# Designing a minibinder against a PucR family ligand-binding domain

The target is a PucR family transcriptional regulator ligand-binding domain-containing protein from Mycobacteriales; the sequence used may be only one domain of it.

Target sequence: MAVTVRWLLGQRDLGLGLRAGAAAVDVPITFVITTELADPTPWLTGGEMLLTTGIGIPPGDDGCGDYVRRLTDRGVSGLGFGVGVSRASAPAALVDAADEFGLALVDVPLPTPFVAVARTVIDEIARRANAAQAAAGRAQQRMTRAAVAGGPSATLRELSVGSGG

The site mixes greasy and polar surface. Target Phe31, Val32 and Ile33 lie along a strand, near Leu37, Trp43 and a loop around Thr53 and Ile55. Target Val115, Ala118, Arg119 and Ile122 line a helix that follows the loop from Leu110 to Pro113. Target Glu36, Glu48 and Asp123 add negative charge, and Arg119 adds positive charge.

The binder is an 80-residue chain of three helices, and helices 1 and 2 make most of the contacts in the starting model.

Starting binder sequence: DDREILEIFDKLQLAAYRRMKESDNPELYIELMLLVMVFKDEFFFSDPSEAPEIFDEFFRALELLKDNPDIREIIEEVLR

Structure prediction before any mutation:
């Protein structure tokens, strides 16, 4: 199960609100980046969630359309718009483009720092990776013990261990 | 001016991200990225009169990271 915009929306202390791209909220997020550049895609490889205040987004339907299209062409997983810096809310042209091209767009409310959103995602990705490693290590230890202690019968009795923090 | 500092934040964030993805030791690049995010947040949430102090604190924090030559290279490229 991947960390996604849908998962992030469920972190209610962040106060995020979905504005567009509801069909795209399940795209996996690999990392979170903040940027005010009009075109950040030369630095991207796909799977990123971007956070922006919108200061660098070119105005109007064409500017917002090109911005979103470039992000979706690069495989960006979501866009967070920090409200209350450049605009009171994400511009209608940006919302329309996000729906048109299929990009999850969320509002980040003014009291929510971008670093809090980024840390929430990054920490959860790391937590899941660590839990998977720990579970694999415990399974390996059980199999090693069984092989030493009793041969094939003991080895086959491996028990599933639930993920633990 | 505000535009210039925002460009510095962006250039640092993105240069660090690119190098993080190429590095066997990504943690310092992630630390630089998170540092930039913290100061960018503080810049946006603070009264504009506090901006010079925020920038002074930011640049002092960058000096601490310059002990690593890979981080120093990014900082010097961006700040000239």
């Amino acid at each position: 199960m991947a960390v996604t915009v849908r998962w992030l929306l469920g972190q209610r202390d962040l106060g995020l609100g979905l504005r567009a791209g509801a069909a795209a909220v399940d795209v996996p997020i690999t990392f979170v980046i903040t940027t005010e550049l009009a075109d950040p895609t030369p630095w991207l490889t796909g799977g990123e969630m971007l956070l922006t205040t919108g200061i660098g987004i070119p105005p109007g339907d064409d500017g917002c359309g090109d911005y979103v299209r470039r992000l979706t062409d690069r495989g960006v997983s979501g866009l967070g718009f920090g409200v209350g810096v450049s605009r009171a809310s994400a511009p209608a042209a940006l919302v329309d483009a996000a729906d048109e091209f299929g990009l999850a767009l969320v509002d980040v409310p003014l009291p929510t720092p971008f670093v809090a959103v980024a840390r929430t995602v990054i920490d959860e990705i790391a937590r899941r990776a660590n839990a998977a490693q720990a579970a694999a290590g415990r399974a390996q230890q059980r199999m090693t013990r069984a092989a030493v202690a009793g041969g094939p019968s003991a080895t086959l009795r491996e028990l599933s261990v639930g993920s633990g923090g | 001016d505000d535009r210039e500092i925002l460009e510095i934040f962006d250039k640092l964030q993105l240069a660090a991200y690119r190098r993080m993805k190429e590095s066997d030791n990504p943690e310092l690049y992630i630390e630089l990225m998170l540092l930039v995010m913290v100061f960018k947040d503080e810049f946006f949430f603070s009264d504009p009169s506090e901006a010079p102090e925020i920038f002074d604190e930011f640049f002092r924090a960058l000096e601490l990271l310059k002990d690593n030559p890979d981080i120093r290279e990014i900082i010097e490229e961006v700040l000239r």

Both the structures and the verdicts on binding below are computed from models; none is a laboratory measurement. Each mutant is compared with the template, meaning the best design so far.

## p.Asp41Arg

Problem: Asp41 sits on helix 2 of the binder, facing target Pro113 and Phe114. Relative to the template, is the p.Asp41Arg mutant predicted to be a tighter or a looser binder?

Solution: Looser, by prediction, so the template stays as it is. Asp41 hydrogen-bonds to the backbone of target Phe114 and Val115. Arg41 reaches the backbone of target Leu110 instead and keeps only the packing on Pro113. A likely reason is that the longer, oppositely charged side chain cannot replace the lost pair of hydrogen bonds.

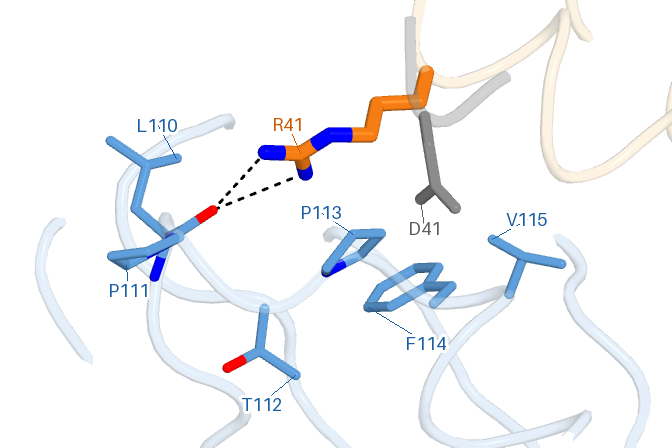
Close-up of p.Asp41Arg, with target residues including Pro113, Phe114 and Val115. Each close-up shows one of several predicted models, with close polar atoms joined by dashes; the discussion ignores those that don't recur across predictions.

## p.Leu14Phe, p.Tyr17Ala and p.Met20Lys

Problem: These three substitutions fall along helix 1 of the binder. Does the triple mutant bind the target more tightly than the template does, according to the model?

Solution: No, it is predicted to bind less tightly, and the template is kept. Phe14 still packs on target Leu37 and Trp43 and adds Ile33 and Thr35. Lys20 still packs on target Phe31. Ala17, however, gives up Tyr17's packing on target Phe31 and Glu48 and its hydrogen bond to Glu48, keeping only a faint touch on Ile33. The loss of a large aromatic side chain may explain the result, but the three changes are not separated here.

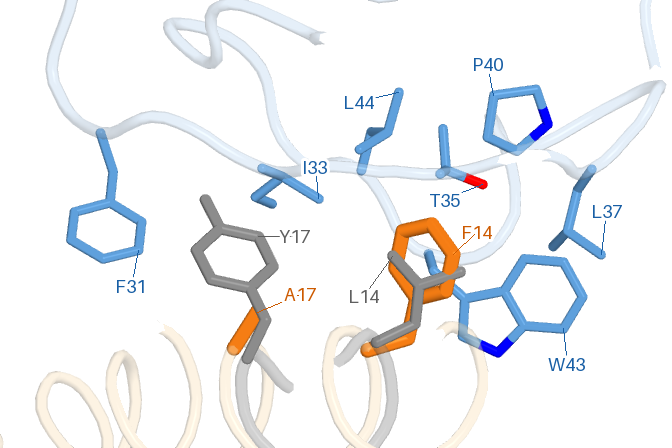
Close-up of p.Leu14Phe and p.Tyr17Ala, with target residues including Phe31, Ile33, Leu37 and Trp43.

## p.Asp10Gly

Problem: Asp10 is on helix 1 of the binder, beside target Thr35, Glu36 and Leu37. Is the p.Asp10Gly mutant predicted to be the better binder here?

Solution: No, it is predicted to be worse, and the template does not change. Asp10 hydrogen-bonds to target Thr35 and to the backbone of Glu36, and it packs on Thr35 and Leu37. Gly10 makes no lasting contact with the target. The simplest inference is that glycine has no side chain with which to do any of this work.

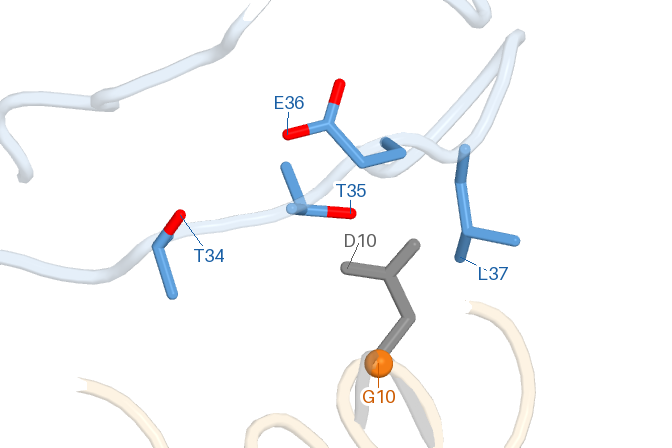
Close-up of p.Asp10Gly, with target residues Thr34, Thr35, Glu36 and Leu37.

## p.Pro48Glu

Problem: Pro48 is on helix 3 of the binder. Claim: the p.Pro48Glu mutant is predicted to bind better than the template. Agree or disagree?

Solution: Disagree; the two are predicted to be about equal, and the template remains. Neither Pro48 nor Glu48 of the binder has a steady contact with the target. With the position away from the interface, a change of side chain there would be expected to matter little.

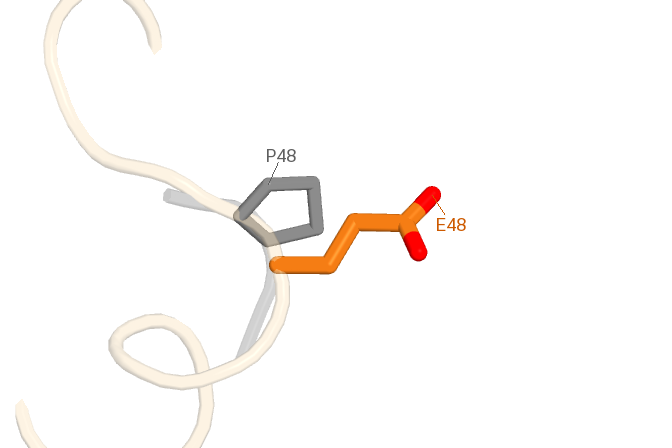
Close-up of p.Pro48Glu, with the old binder laid onto the new pose and no target residue close enough to be drawn.

## p.Lys11Leu

Problem: Lys11 is on helix 1 of the binder and has no steady contact with the target. Relative to the template, is the p.Lys11Leu mutant predicted to be tighter or looser?

Solution: Tighter, by prediction, so this mutant becomes the new template. Leu11 packs on target Trp43, where Lys11 did not. Nearby, binder Arg3 also comes to rest on target Ile55. A plausible reason is that a greasy side chain suits the broad aromatic face of tryptophan better than a charged lysine does.

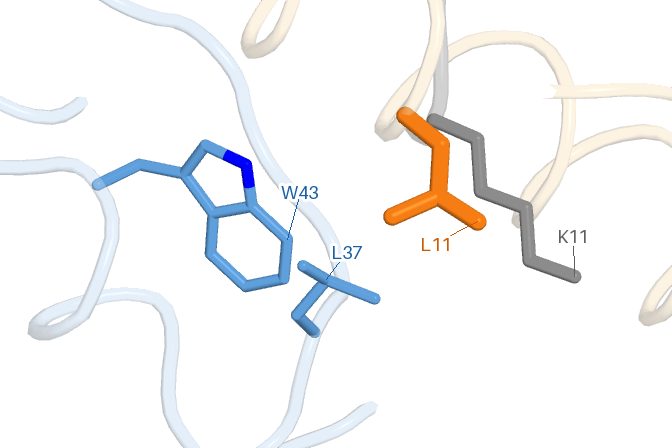
Close-up of p.Lys11Leu, with target residues Leu37 and Trp43.

## p.Asp10Leu

Problem: Position 10 of the binder comes up again, now in the template carrying Leu11. Does the p.Asp10Leu mutant bind the target more tightly than the template, according to the model?

Solution: No, it is predicted to bind far less tightly, and the template is retained. Leu10 still packs on target Leu37 but loses the packing on Thr35 and the hydrogen bond to the backbone of Glu36. The contacts of binder Leu11 with target Trp43 and of Arg3 with Ile55 disappear as well. The inference is that this spot needs a polar partner, which a greasy side chain cannot be.

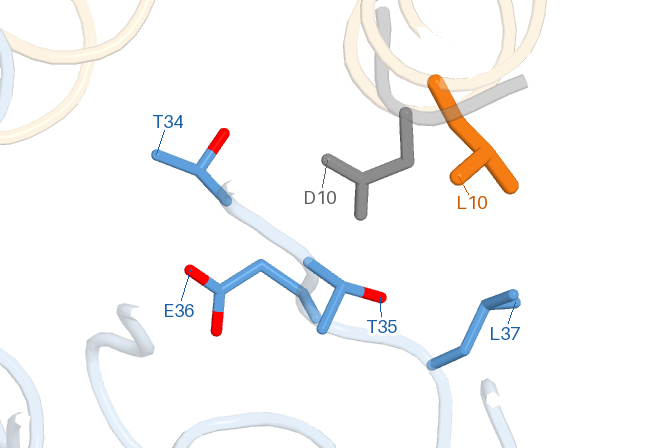
Close-up of p.Asp10Leu, with target residues Thr34, Thr35, Glu36 and Leu37.

## p.Gln13His

Problem: Gln13, on helix 1 of the binder, lies against target Ile33 and Thr34. Is the p.Gln13His mutant predicted to be the better binder here?

Solution: No, it is predicted to be comparable, and the template is unchanged. His13 keeps the packing on target Ile33 and Thr34 and the hydrogen bond to the backbone of Thr34, but loses a further one to Thr34. Histidine is also polar, which may be why it serves about as well.

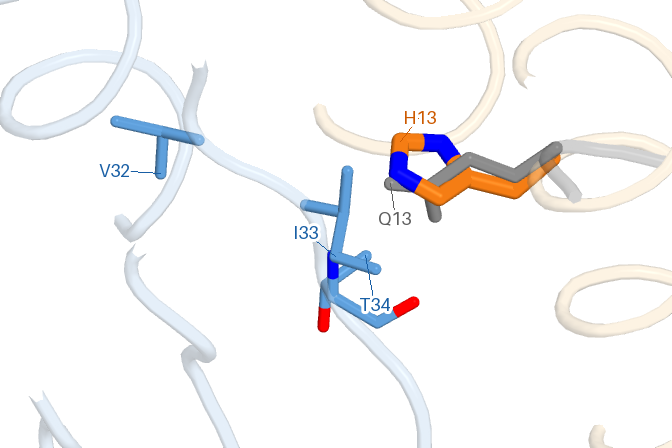
Close-up of p.Gln13His, with target residues Val32, Ile33 and Thr34.

## p.Asp2Glu, p.Leu34Phe and p.Phe44Leu

Problem: Asp2 is on helix 1 of the binder, and Leu34 and Phe44 are on helix 2. Claim: the triple mutant is predicted to bind better than the template. Agree or disagree?

Solution: Disagree; it is predicted to be about equal, and the template stands. Neither residue at position 2 contacts the target steadily. Leu34 only grazes the target helix, whereas Phe34 packs on Ala118, Arg119 and Ile122. Leu44 keeps target Thr53 but loses Phe44's packing on Glu36 and Val85. The gain at 34 may offset the loss at 44, though the combined test cannot show it.

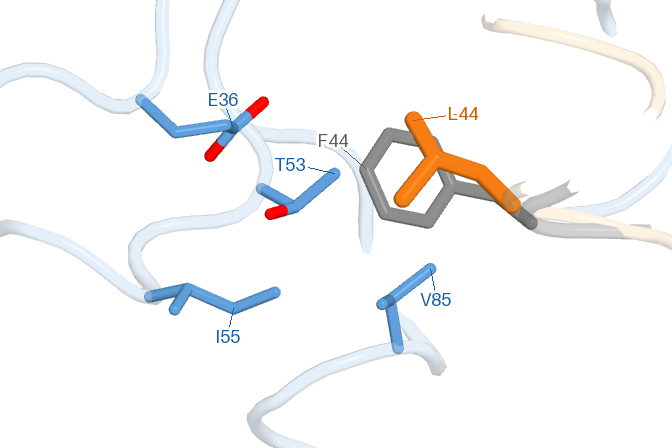
Close-up of p.Phe44Leu, with target residues Glu36, Thr53, Ile55 and Val85.

## p.Asp41Tyr

Problem: Position 41 on helix 2 of the binder is tested with an aromatic side chain. Relative to the template, is the p.Asp41Tyr mutant predicted to be tighter or looser?

Solution: Looser, by prediction, so the template holds. Tyr41 packs on target Thr34, Glu36, Thr53 and Phe114 and hydrogen-bonds to Glu36. It gives up Asp41's hydrogen bonds to the backbone of target Phe114 and Val115, and binder Phe44 loses its packing on Glu36 and Thr53. As with arginine, the lost backbone bonds are the likely cost, and extra aromatic contact does not appear to repay it.

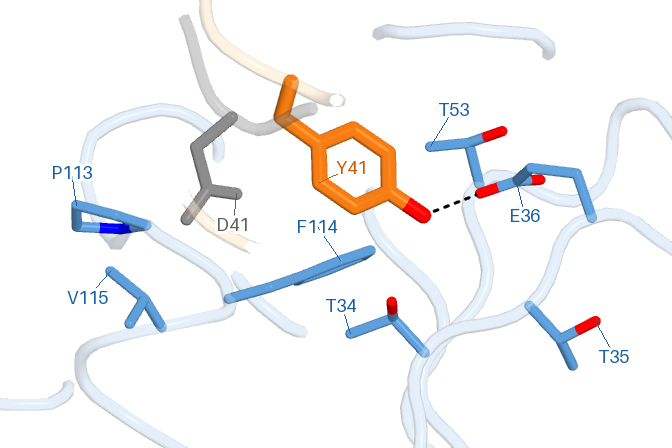
Close-up of p.Asp41Tyr, with target residues including Glu36, Thr53, Phe114 and Val115.

## p.Leu14Lys, p.Tyr17Phe and p.Phe45Val

Problem: Leu14 and Tyr17 are on helix 1 of the binder, and Phe45 is on helix 2. Does this triple mutant bind more tightly than the template, according to the model?

Solution: No, it is predicted to bind less tightly, and the template carries on. Lys14 still packs on target Trp43. Phe17 keeps Tyr17's packing but not its hydrogen bond to target Glu48. Val45 only grazes target Leu110, where Phe45 also packed on Thr112 and Pro113. The smaller side chain at 45 and the missing hydroxyl at 17 are both possible causes, and the test does not choose between them.

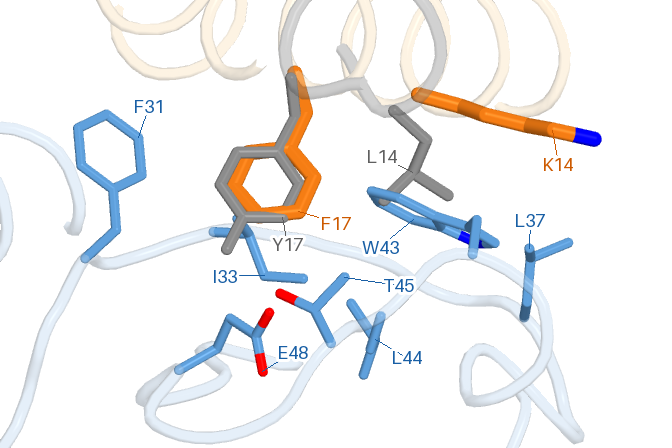
Close-up of p.Leu14Lys and p.Tyr17Phe, with target residues including Phe31, Ile33, Trp43 and Glu48.

## p.Arg18Asp

Problem: Arg18, on helix 1 of the binder, packs on target Trp43. Is the p.Arg18Asp mutant predicted to be the better binder here?

Solution: No, it is predicted to be comparable, and the template does not move. Asp18 hardly reaches target Trp43, and the hydrogen bond from binder Lys21 to target Thr45 is absent too. The inference is that Arg18's contact contributes little, even though it involves a large aromatic residue.

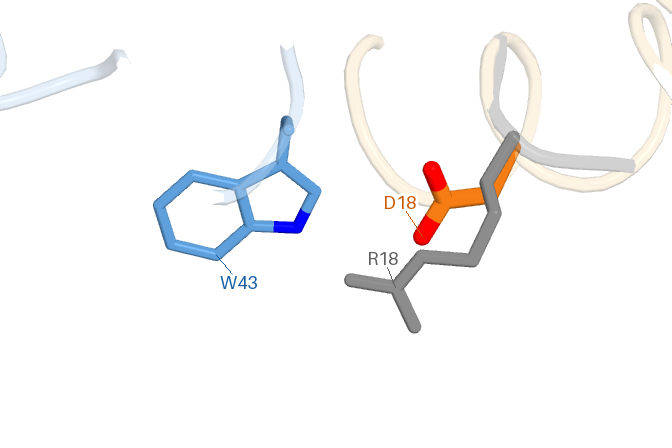
Close-up of p.Arg18Asp, with target residue Trp43.

## p.Leu34Gln

Problem: Leu34, on helix 2 of the binder, lies lightly against target Val115, Arg119 and Ile122. Claim: the p.Leu34Gln mutant is predicted to bind better than the template. Agree or disagree?

Solution: Disagree; it is predicted to bind worse, and the template is kept. Gln34 packs on target Arg119 and hydrogen-bonds to it, but no longer touches Val115 or Ile122. Perhaps a polar side chain is poorly matched to those two greasy neighbors, since the contacts alone would not suggest a loss.

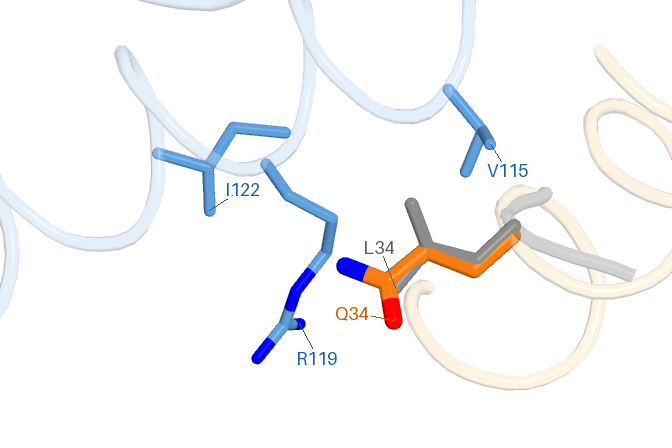
Close-up of p.Leu34Gln, with target residues Val115, Arg119 and Ile122.

## p.Glu27Gln, p.Leu34Tyr and p.Val38Glu

Problem: All three positions are on helix 2 of the binder. Relative to the template, is this triple mutant predicted to be tighter or looser?

Solution: Tighter, by prediction, so all three substitutions enter the new template. Gln27 just brushes target Gln140. Tyr34 packs firmly on target Val115, Arg119 and Ile122. Glu38 keeps Val38's packing on Val115, adds Pro152 and Thr155, hydrogen-bonds to Thr155 and forms a salt bridge with Arg119. The opposite charges of Glu38 and Arg119 offer a plausible reason, but the three changes share the credit.

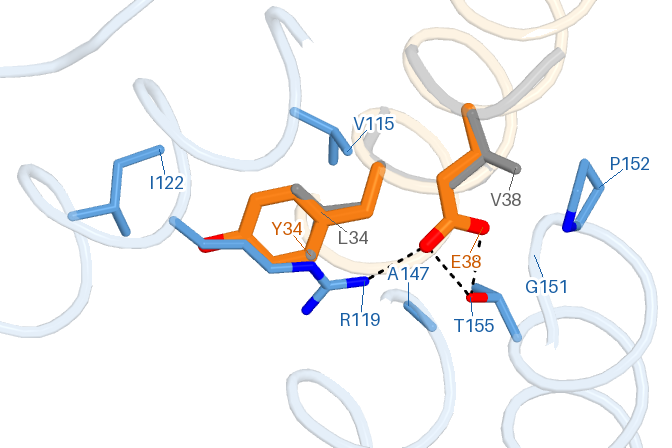
Close-up of p.Leu34Tyr and p.Val38Glu, with the old binder laid onto the new pose and target residues including Val115, Arg119, Ile122 and Thr155.

## p.Tyr17Glu, p.Phe39Met and p.Leu65Ile

Problem: These positions lie on helices 1, 2 and 3 of the binder, respectively. Does the triple mutant bind more tightly than the template, according to the model?

Solution: No, it is predicted to bind less tightly, and the template survives. Glu17 keeps Tyr17's packing but loses the hydrogen bond to target Glu48 and brings a like charge close to it. Met39 drops Phe39's contact with target Pro152, and Ile65 drops Leu65's contacts with Leu156 and Leu159. Repulsion between the two glutamates is one likely cost, though its share cannot be isolated.

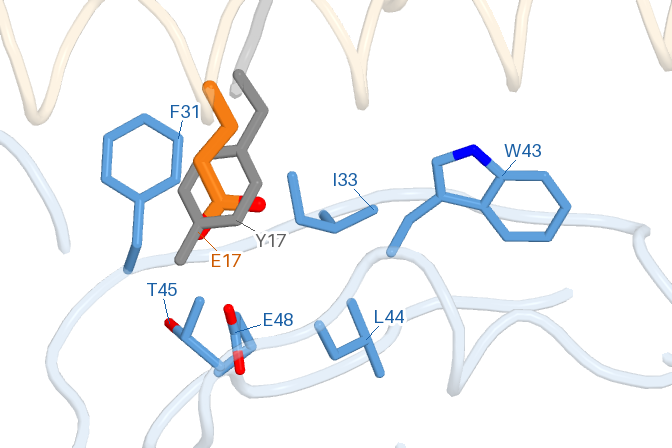
Close-up of p.Tyr17Glu, with target residues including Phe31, Ile33, Trp43 and Glu48.

## p.Leu32Phe

Problem: Leu32, on helix 2 of the binder, barely meets target Leu159. Is the p.Leu32Phe mutant predicted to be the better binder here?

Solution: No, it is predicted to be comparable, and the template is unaltered. Phe32 has no steady contact with the target. Elsewhere, binder Tyr34 gains a hydrogen bond to target Asp123 while Lys40 loses one to the backbone of Thr34. A position this marginal would be expected to have little influence.

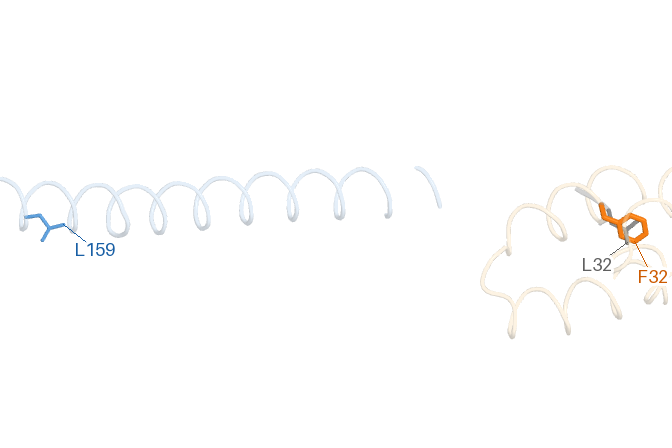
Close-up of p.Leu32Phe, with target residue Leu159.

## p.Met20Arg

Problem: Met20, on helix 1 of the binder, packs on target Phe31. Claim: the p.Met20Arg mutant is predicted to bind better than the template. Agree or disagree?

Solution: Disagree; it is predicted to be about equal, and the template persists. Arg20 also packs on target Phe31. Its long side chain probably covers the aromatic ring about as well as methionine does.

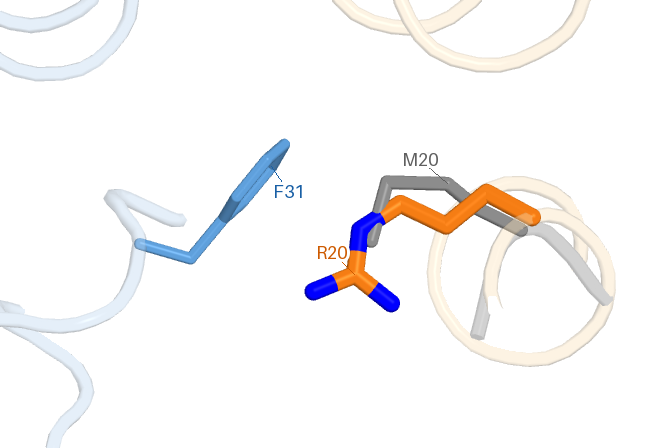
Close-up of p.Met20Arg, with target residue Phe31.

## p.Tyr17Leu, p.Leu32Ile and p.Glu38Phe

Problem: Tyr17 is on helix 1 of the binder, and Leu32 and Glu38 are on helix 2. Relative to the template, is this triple mutant predicted to be tighter or looser?

Solution: Looser, by prediction, so the template is not replaced. Leu17 keeps target Phe31 and Ile33 but loses both the packing and the hydrogen bond to Glu48. Ile32 has no steady contact. Phe38 barely touches target Val115, losing the salt bridge with Arg119 and the hydrogen bond to Thr155. Greasy side chains cannot supply those polar interactions, which may explain the result, but positions 17 and 38 changed together.

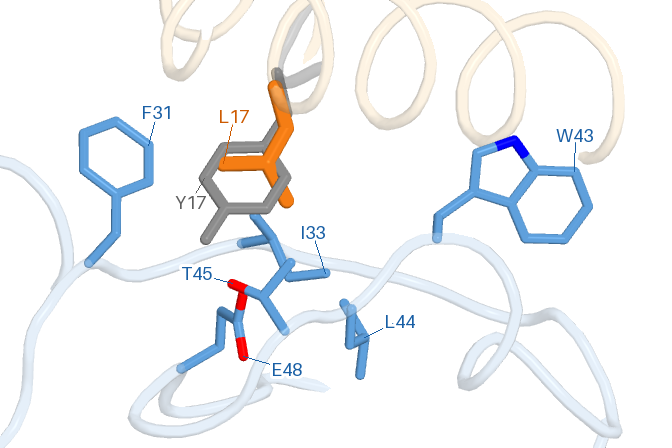
Close-up of p.Tyr17Leu, with target residues including Phe31, Ile33, Trp43 and Glu48.

## The final design

The best design overall is the template that carries p.Lys11Leu, p.Glu27Gln, p.Leu34Tyr and p.Val38Glu. It is predicted to bind better than the starting design, and its modeled interface is confident.

Final binder sequence: DDREILEIFDLLQLAAYRRMKESDNPQLYIELMYLVMEFKDEFFFSDPSEAPEIFDEFFRALELLKDNPDIREIIEEVLR

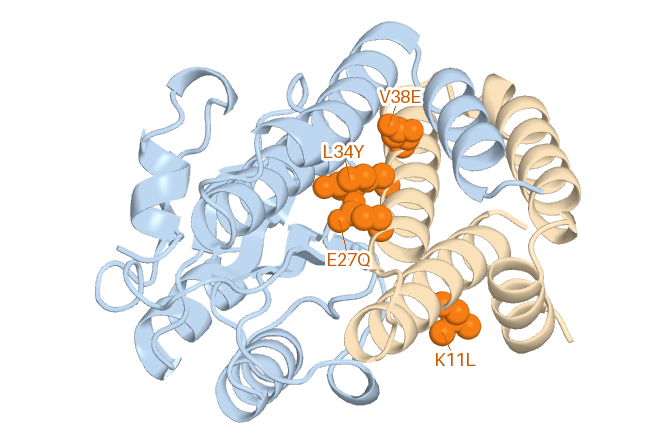
The whole final complex, with the target in pale blue, the binder in pale orange and the side chains that differ from the start as orange spheres.

## What does this target want from a binder?

The predictions favor small acidic side chains at two binder positions. Asp10 hydrogen-bonds to the backbone of target Glu36, and Asp41 to that of Phe114 and Val115. Every single replacement tried at either position is predicted to weaken binding, with leucine at 10 the most damaging.

They also favor a greasy residue at position 11, where leucine, tested alone, meets target Trp43. Tyrosine looks well suited to position 17, since it packs on target Phe31 and Ile33 and hydrogen-bonds to Glu48. Alanine, phenylalanine, glutamate and leucine there all came with weaker predicted binding, but always alongside other changes, so that lesson is less certain.

Around target Arg119, the favored pair is an aromatic Tyr34 beside an acidic Glu38. The two arrived together with Gln27, so their separate worth is unknown. Glutamine alone at 34 is predicted to be worse, and phenylalanine at 38 appeared in a weaker mutant. At position 45, a large aromatic side chain facing the target loop from Leu110 to Pro113 seems sensible, though its one replacement was not tested alone.

Other positions look forgiving: 13, 18, 20, 32 and 48 each accept a single substitution with little predicted change. What the predictions advise against is trading the aspartates' backbone hydrogen bonds for bulk or grease, or placing negative charge beside target Glu48.